# Side-chain substitutions in a minibinder against a nuclear transport factor 2 family protein

The site on this target, a nuclear transport factor 2 family protein from Hyphomicrobiales, posed a problem of mixed chemistry. Nonpolar side chains from a helix and neighbouring strands lay among amides and charged groups, so a binder had to cover the former without stranding the latter. All structures and binding outcomes here were computed, and none was tested experimentally.

Target sequence: MALRDIWADYESAWAQTDPNKRSDALRRTLDGTFVYVDPNIRTEGHEQLSQYIGELQKNIPGMRVITRSFAEHHGSCLVNWTLEDGQDNAVAAGVTCGECGANGLLLKASVFYGSPAS

Starting binder sequence: MSELEELLRAARRVIEEMADNEFMRALYKYVIEEAEKNKGESEPEFKEKIRRYISFFRFIKSR

This is the structural model for those sequences.
Amino acid sequence: MALRDIWADYESAWAQTDPNKRSDALRRTLDGTFVYVDPNIRTEGHEQLSQYIGELQKNIPGMRVITRSFAEHHGSCLVNWTLEDGQDNAVAAGVTCGECGANGLLLKASVFYGSPAS
Amino acid sequence: MSELEELLRAARRVIEEMADNEFMRALYKYVIEEAEKNKGESEPEFKEKIRRYISFFRFIKSR
């Protein structure tokens, strides 16, 4: 499965409000040691990240992460995205650097808020 | 002071503490500033949004 496809499946968890379905999406895309880092938080594993996503969803009804650009090389990816609510209003934008392991599961996502210049 | 005034004061303390956090600033704008522009939103709904913003702050600080 291509890294772009694994990443898209991971991103779908950010829109999933059912905690069980969200956990399933995270477990099928993320290594058990997965580290998520943004300016607010650092999480380890599936459960901490699932809880964090749930907290964001409470604040942003209908939340979705929309990929705007995707580049990859040697198991790393650089993704520009927007965070939207259920009415397609942009709430935030950012860039994520992702790392994939040899087993085809994501190992780390490092998140920075703000759009690159262009 | 009303409950709404107390909640807004608390949310302002959050954003003052998180002034350098671009996401928390964007979320404050989304939750408080944009909600205040929406005339159709009831006061209980607005108070609940403010509570969720404060709760999110507490969640990330507890980590």

The 63-residue binder engaged the site mainly through its second and third helices. Each mutant was made from, and compared with, the best design up to that point, called the baseline. All substitutions were in the binder.

## 1. Lys49Ile/Phe59Leu/Ile60Glu

In helix 3, Lys49 grazed target Asn59, Phe59 lay against target Ile41, Gln51, Tyr52 and Glu55, and Ile60 met target Asn40 and Tyr52. The predicted result was a large loss of binding. The mutant could not be placed reliably on the target. Removing a ring and adding a charge beside target Tyr52 may both have hurt, but their effects were not separable.

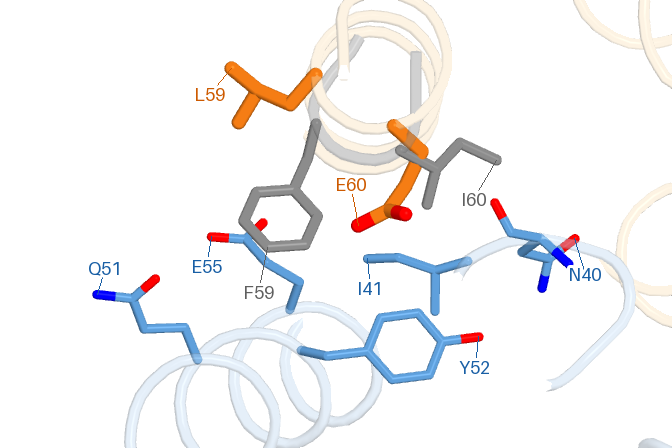
Phe59Leu and Ile60Glu superposed on the baseline pose near target Asn40, Ile41 and Tyr52, with old side chains gray, new ones orange and target residues blue. Only one of the repeated predictions is pictured each time, with dashes for its possible hydrogen bonds; the discussion ignores those that don't recur across predictions.

## 2. Arg52Asn/Phe59Tyr/Arg63Asn

Arg52 rested against target Lys58, and its backbone hydrogen-bonded to target Asn59. Phe59 covered the patch around target Tyr52, and the terminal Arg63 touched target Ile41. Of the two designs, the baseline was predicted to bind far better. The mutant had no dependable binding mode. An added ring hydroxyl or the shortening of either arginine could have been responsible.

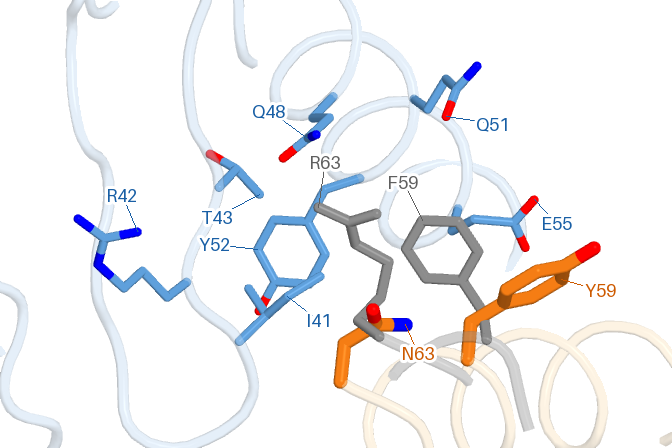
Phe59Tyr and Arg63Asn superposed on the baseline pose near target Ile41, Gln48 and Tyr52.

## 3. Ala26Asn

Ala26, in helix 2, made only glancing contact with target Val91. The computed binding outlook was neutral, and the baseline was retained. Asn26 brushed target Val91 and Pro116, which suggested room for an amide but little for it to gain.

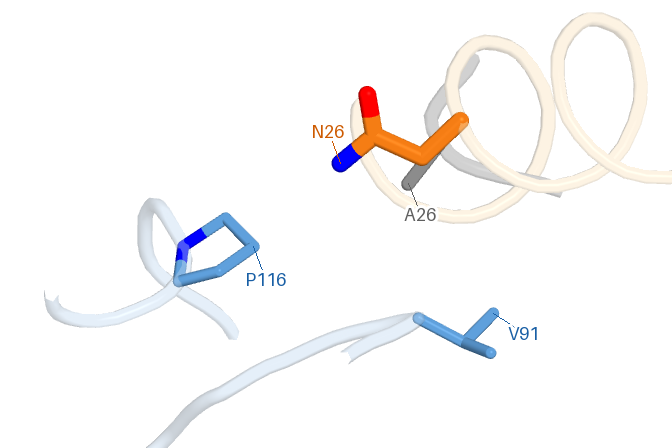
Ala26Asn beside target Val91 and Pro116.

## 4. Leu27Met/Arg52Gln/Ile60Glu

Leu27, in helix 2, sat against target Asn59 and Ile60. Arg52 adjoined target Lys58 and Asn59, and the binder's Ile60 met target Asn40 and Tyr52. In short, the prediction was much worse. No convincing complex emerged. Glu60 again put a carboxylate where a nonpolar side chain had fitted, although the other substitutions could equally have contributed.

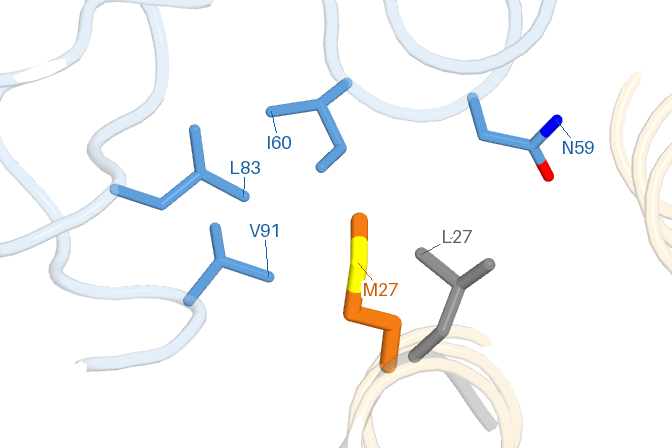
Leu27Met superposed on the baseline pose near target Asn59, Ile60, Leu83 and Val91.

## 5. Leu27His/Arg52Trp/Ile60Met

The same positions received different chemistry: Leu27 by target Ile60, Arg52 by target Lys58, and the binder's Ile60 by target Tyr52. The modelled call was a heavy loss, with the binder's position left uncertain. A polar imidazole, a bulky indole and an unbranched thioether could each have disturbed the fit, and none could be singled out.

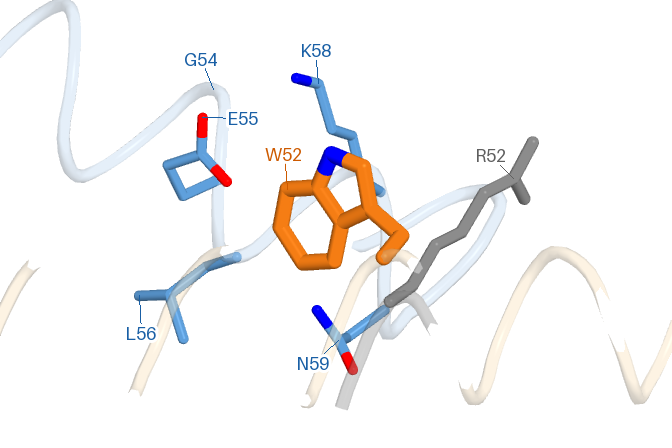
Arg52Trp superposed on the baseline pose near target Glu55, Lys58 and Asn59.

## 6. Tyr30Trp/Phe59Ile/Arg63Leu

Tyr30, in helix 2, contacted target Ile60, Asp85 and Val91 and hydrogen-bonded to that aspartate. Phe59 and Arg63 both touched target Ile41. Between mutant and baseline, the prediction strongly favored the baseline. No trustworthy arrangement was obtained. Tryptophan lacked the phenolic hydroxyl and isoleucine lacked a flat ring, so the mutant may have weakened both helices' contacts at once.

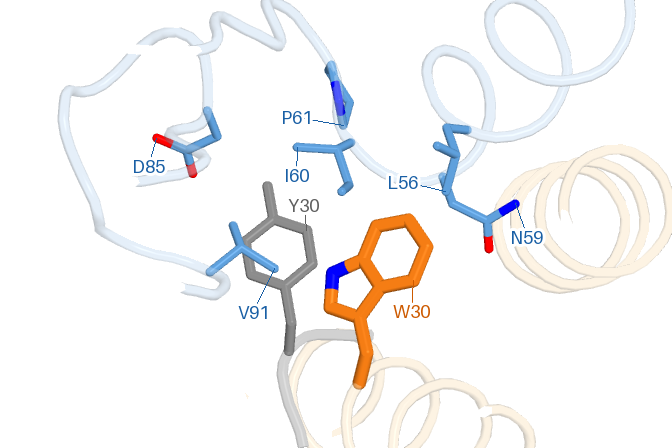
Tyr30Trp superposed on the baseline pose near target Ile60, Asp85 and Val91.

## 7. Arg52Gln

This substitution isolated Arg52, with its packing against target Lys58 and its backbone hydrogen bond to target Asn59. The predicted outlook was strongly negative. The mutant did not dock convincingly, so Gln52 alone could have accounted for mutant 4. The contacts did not explain why, since glutamine kept the backbone groups needed for the bond.

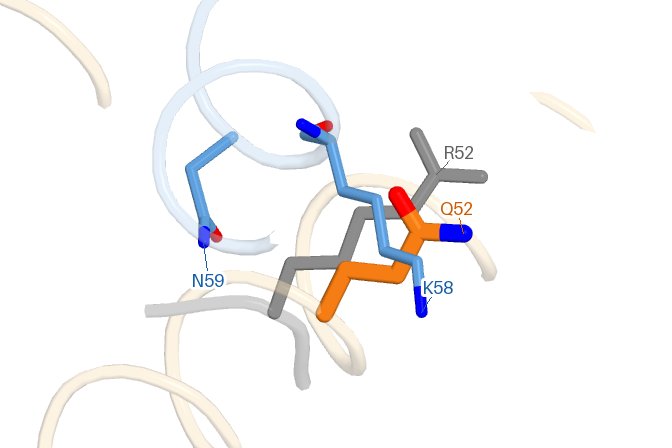
Arg52Gln beside target Lys58 and Asn59.

## 8. Phe23Leu/Phe56Leu/Arg63Val

Phe23, in helix 2, nestled among target Leu56, Leu83, Ala92 and Tyr113. Phe56, in helix 3, lay against target Tyr52, Glu55 and Leu56, while Arg63 touched target Ile41. The computed verdict was far worse, with no well-defined complex. Both leucines remained nonpolar but probably filled less space than the rings had. A contribution from Val63 could not be excluded.

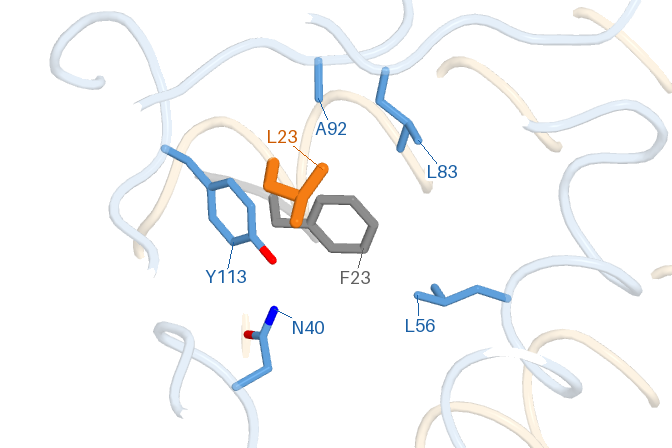
Phe23Leu among target Leu56, Leu83, Ala92 and Tyr113.

## 9. Phe23Tyr/Arg52Tyr/Phe59Asn

Phe23 occupied the nonpolar patch at target Leu83, Arg52 flanked target Lys58, and Phe59 lay over target Ile41 and Tyr52. Binding was predicted to fall sharply. The mutant's placement was unreliable. Tyr23 may have buried an unpaired hydroxyl and Asn59 offered little nonpolar surface, while the part played by the binder's Tyr52 remained unknown.

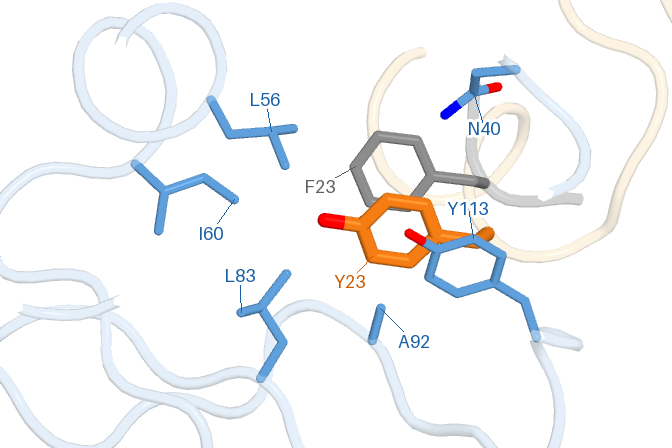
Phe23Tyr superposed on the baseline pose near target Leu56, Leu83, Ala92 and Tyr113.

## 10. Tyr30Phe

This substitution removed only the hydroxyl of Tyr30, which hydrogen-bonded to target Asp85 while the ring touched target Ile60 and Val91. The baseline was by far the better predicted binder. No secure binding mode remained although the ring was preserved, which implied that pairing with the carboxylate was an important anchor.

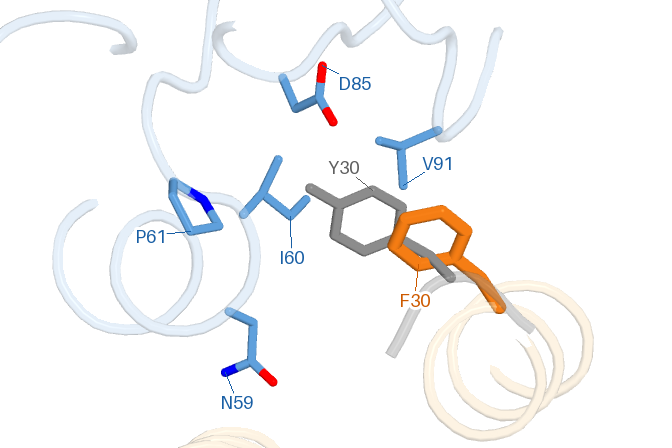
Tyr30Phe superposed on the baseline pose near target Ile60, Asp85 and Val91.

## 11. Glu34Gln

Glu34, one turn beyond Tyr30 in helix 2, had no persistent contact with the target. The modelled binding outlook was positive, and the mutant became the baseline. Gln34 lightly touched target Asp85 and Asn89, while Arg52 lost its packing against target Lys58. Because the new contacts were faint, relief of repulsion between the old carboxylate and target Asp85 was a plausible explanation.

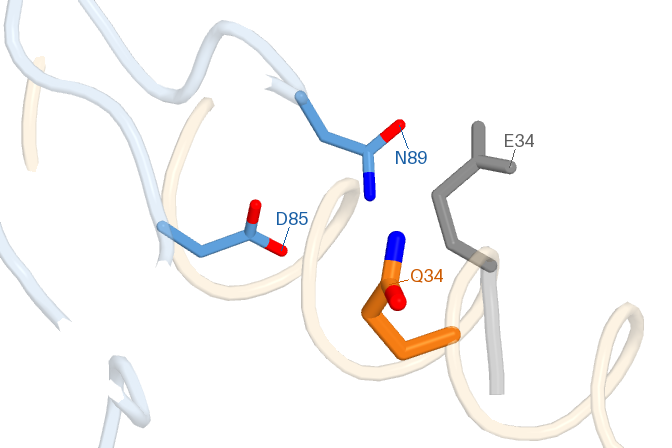
Glu34Gln beside target Asp85 and Asn89.

## 12. Phe56Tyr

On the Gln34 baseline, a hydroxyl was added to Phe56, whose ring lay against target Tyr52, Glu55 and Leu56. Put briefly, predicted binding was much worse. The mutant found no credible position. The ring probably sat too snugly against the target helix to accommodate an extra polar atom.

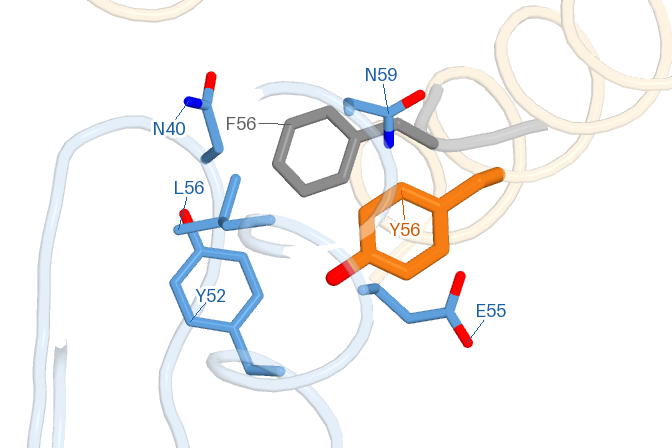
Phe56Tyr among target Asn40, Tyr52, Glu55 and Leu56.

## 13. Tyr30Met/Lys49Gln/Tyr53Leu

Tyr30 supplied the hydrogen bond to target Asp85, and Lys49 by now made no lasting contact. Tyr53, in helix 3, bonded to target Asn59 through its backbone. The computed call was a large loss, and the complex was poorly defined. Methionine could not replace the tyrosine hydroxyl, consistent with mutant 10, though the other substitutions were not tested alone.

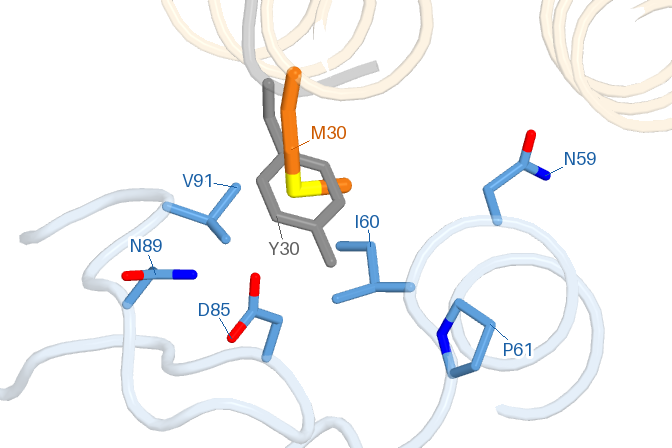
Tyr30Met near target Ile60, Asp85 and Val91.

## 14. Val14Ile/Arg52Asn/Tyr53Phe

Val14, in helix 1, lay away from the interface, while Arg52 and Tyr53 each made a backbone hydrogen bond to target Asn59. Of the two designs, the mutant was the better predicted binder, and it became the baseline with Gln34 retained.

Both backbone bonds survived, and Ile14 stayed clear of the target. Asn52 rested against target Lys58 and hydrogen-bonded to its backbone. Elsewhere, the binder's Ser55 gained a hydrogen bond to target Glu55, and Phe59 regained its original contact with target Ile41.

The short asparagine may have placed its amide where the longer glutamine of mutant 7 could not. However, no substitution here was isolated, and Asn52 had also appeared in the unfavorable mutant 2, so any benefit depended on the accompanying residues.

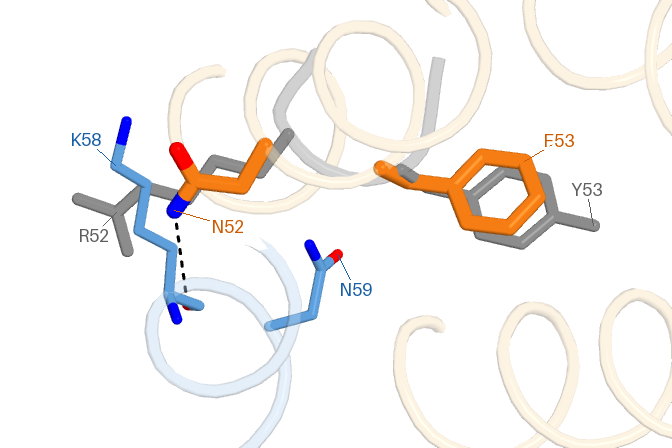
Arg52Asn and Tyr53Phe beside target Lys58 and Asn59.

## 15. Arg58Glu

Arg58, in helix 3 of the binder, had no sustained contact with the target. The predicted outlook was essentially unchanged, and the substitution was not carried forward. Glu58 also stayed out of contact, which probably explained why a full charge reversal was tolerated.

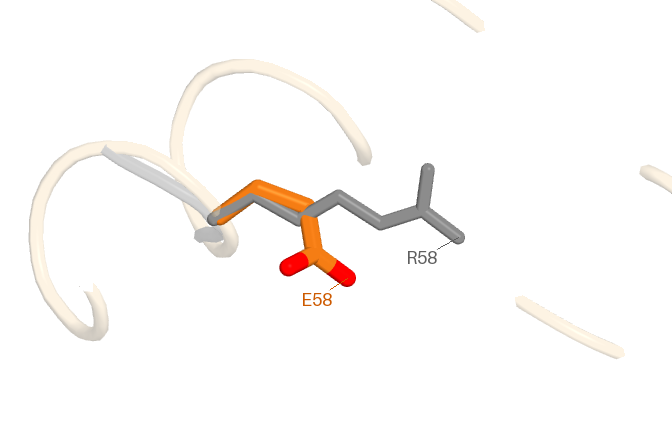
Arg58Glu, with no target residue close enough to be drawn.

## 16. Phe23Gln

Phe23, the ring enclosed by target Leu56, Leu83, Ala92 and Tyr113, was replaced on its own. The modelled result was far worse. The binder no longer had a reliable placement. A flexible amide was probably a poor match for this nonpolar patch, in keeping with the earlier mutants that included leucine or tyrosine here.

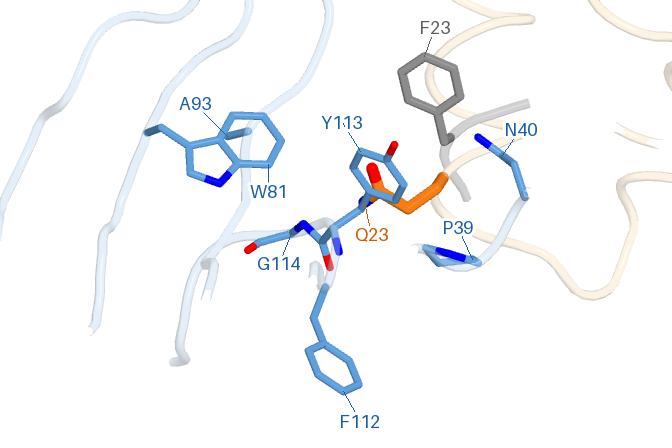
Phe23Gln superposed on the baseline pose near target Asn40, Trp81 and Tyr113.

## 17. Glu22Leu/Val31Leu/Phe56Asn

In helix 2, Glu22 skimmed target Tyr113 and Gly114, and Val31 skimmed target Asn59. Phe56 remained against target Tyr52, Glu55 and Leu56. The predicted call was a severe loss, without a believable complex. Removal of the Phe56 ring was the likeliest cause, given its sensitivity in mutant 12, but the two leucines were not assessed separately.

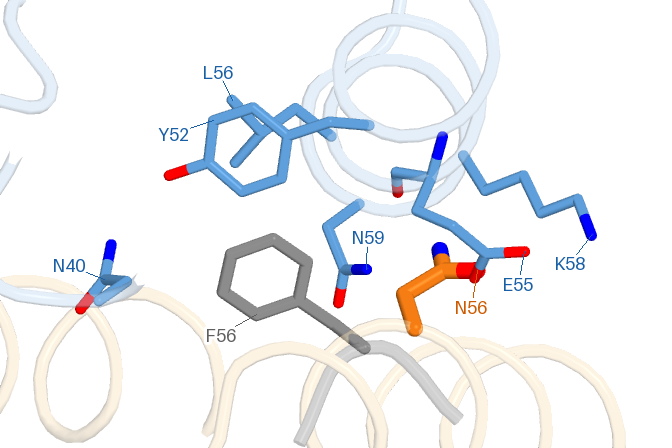
Phe56Asn superposed on the baseline pose near target Tyr52, Glu55 and Leu56.

## 18. Ile50Leu

Ile50, in helix 3, did not consistently touch the target. Neither design was clearly the better predicted binder, so the baseline stood. Leu50 likewise remained off the interface, and exchanging these nonpolar isomers apparently altered little.

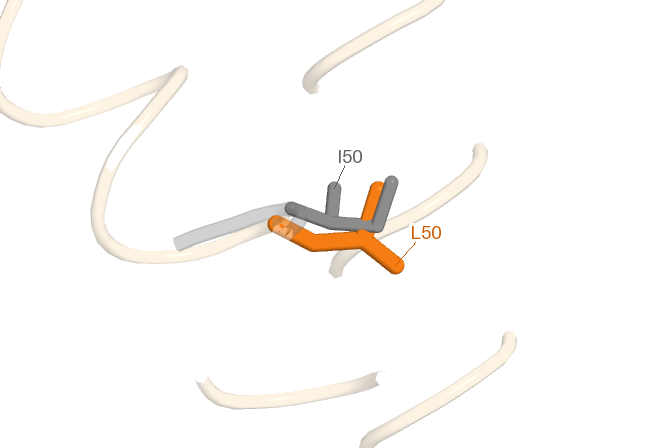
Ile50Leu, with no target residue near enough to be shown.

## The final design and what the target favored

The best design was mutant 14, which carried Val14Ile/Glu34Gln/Arg52Asn/Tyr53Phe relative to the start. It was predicted to bind better than the starting design, with a confidently modelled interface.

Final binder sequence: MSELEELLRAARRIIEEMADNEFMRALYKYVIEQAEKNKGESEPEFKEKIRNFISFFRFIKSR

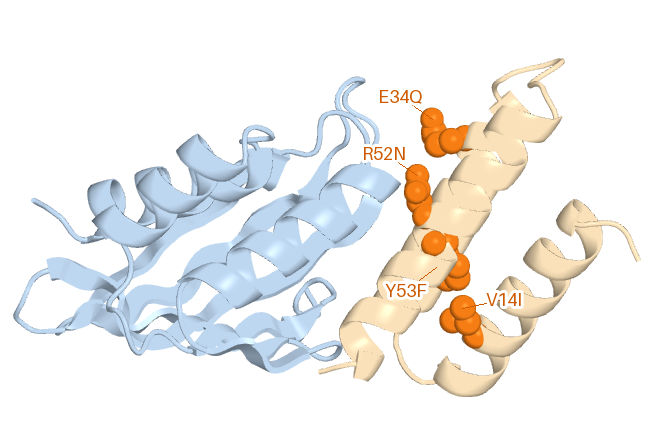
The final complex, with the target pale blue, the binder pale orange and side chains that differ from the start shown as orange spheres.

The predictions favored phenylalanine at binder position 23, against target Leu56, Leu83, Ala92 and Tyr113, and at position 56, against the target helix. They favored tyrosine at position 30, where the hydroxyl could pair with target Asp85. Single substitutions supported each of these preferences. The binder's Leu27, Phe59 and Ile60 completed the nonpolar surface, but were changed only in combinations, so the case for keeping them was less direct.

Around that core, the predictions favored well-placed polar groups. Neutral glutamine was preferred to glutamate at binder position 34, near target Asp85. Asparagine at position 52, accompanied by Ile14 and Phe53, reached the backbone of target Lys58 and preserved the backbone bonds to target Asn59. The binder's Asn21 bonded to target Asn40, Ser55 to target Glu55, and Arg63 to target Gln48 and the backbone of target Arg42, although these bonds were not tested individually.

The changes tried at binder positions 26, 50 and 58 made little predicted difference. Those to avoid, according to the predictions, were a polar replacement for Phe23, an added hydroxyl on Phe56, loss of the Tyr30 hydroxyl, glutamine at position 52, and changes to several core contacts at once.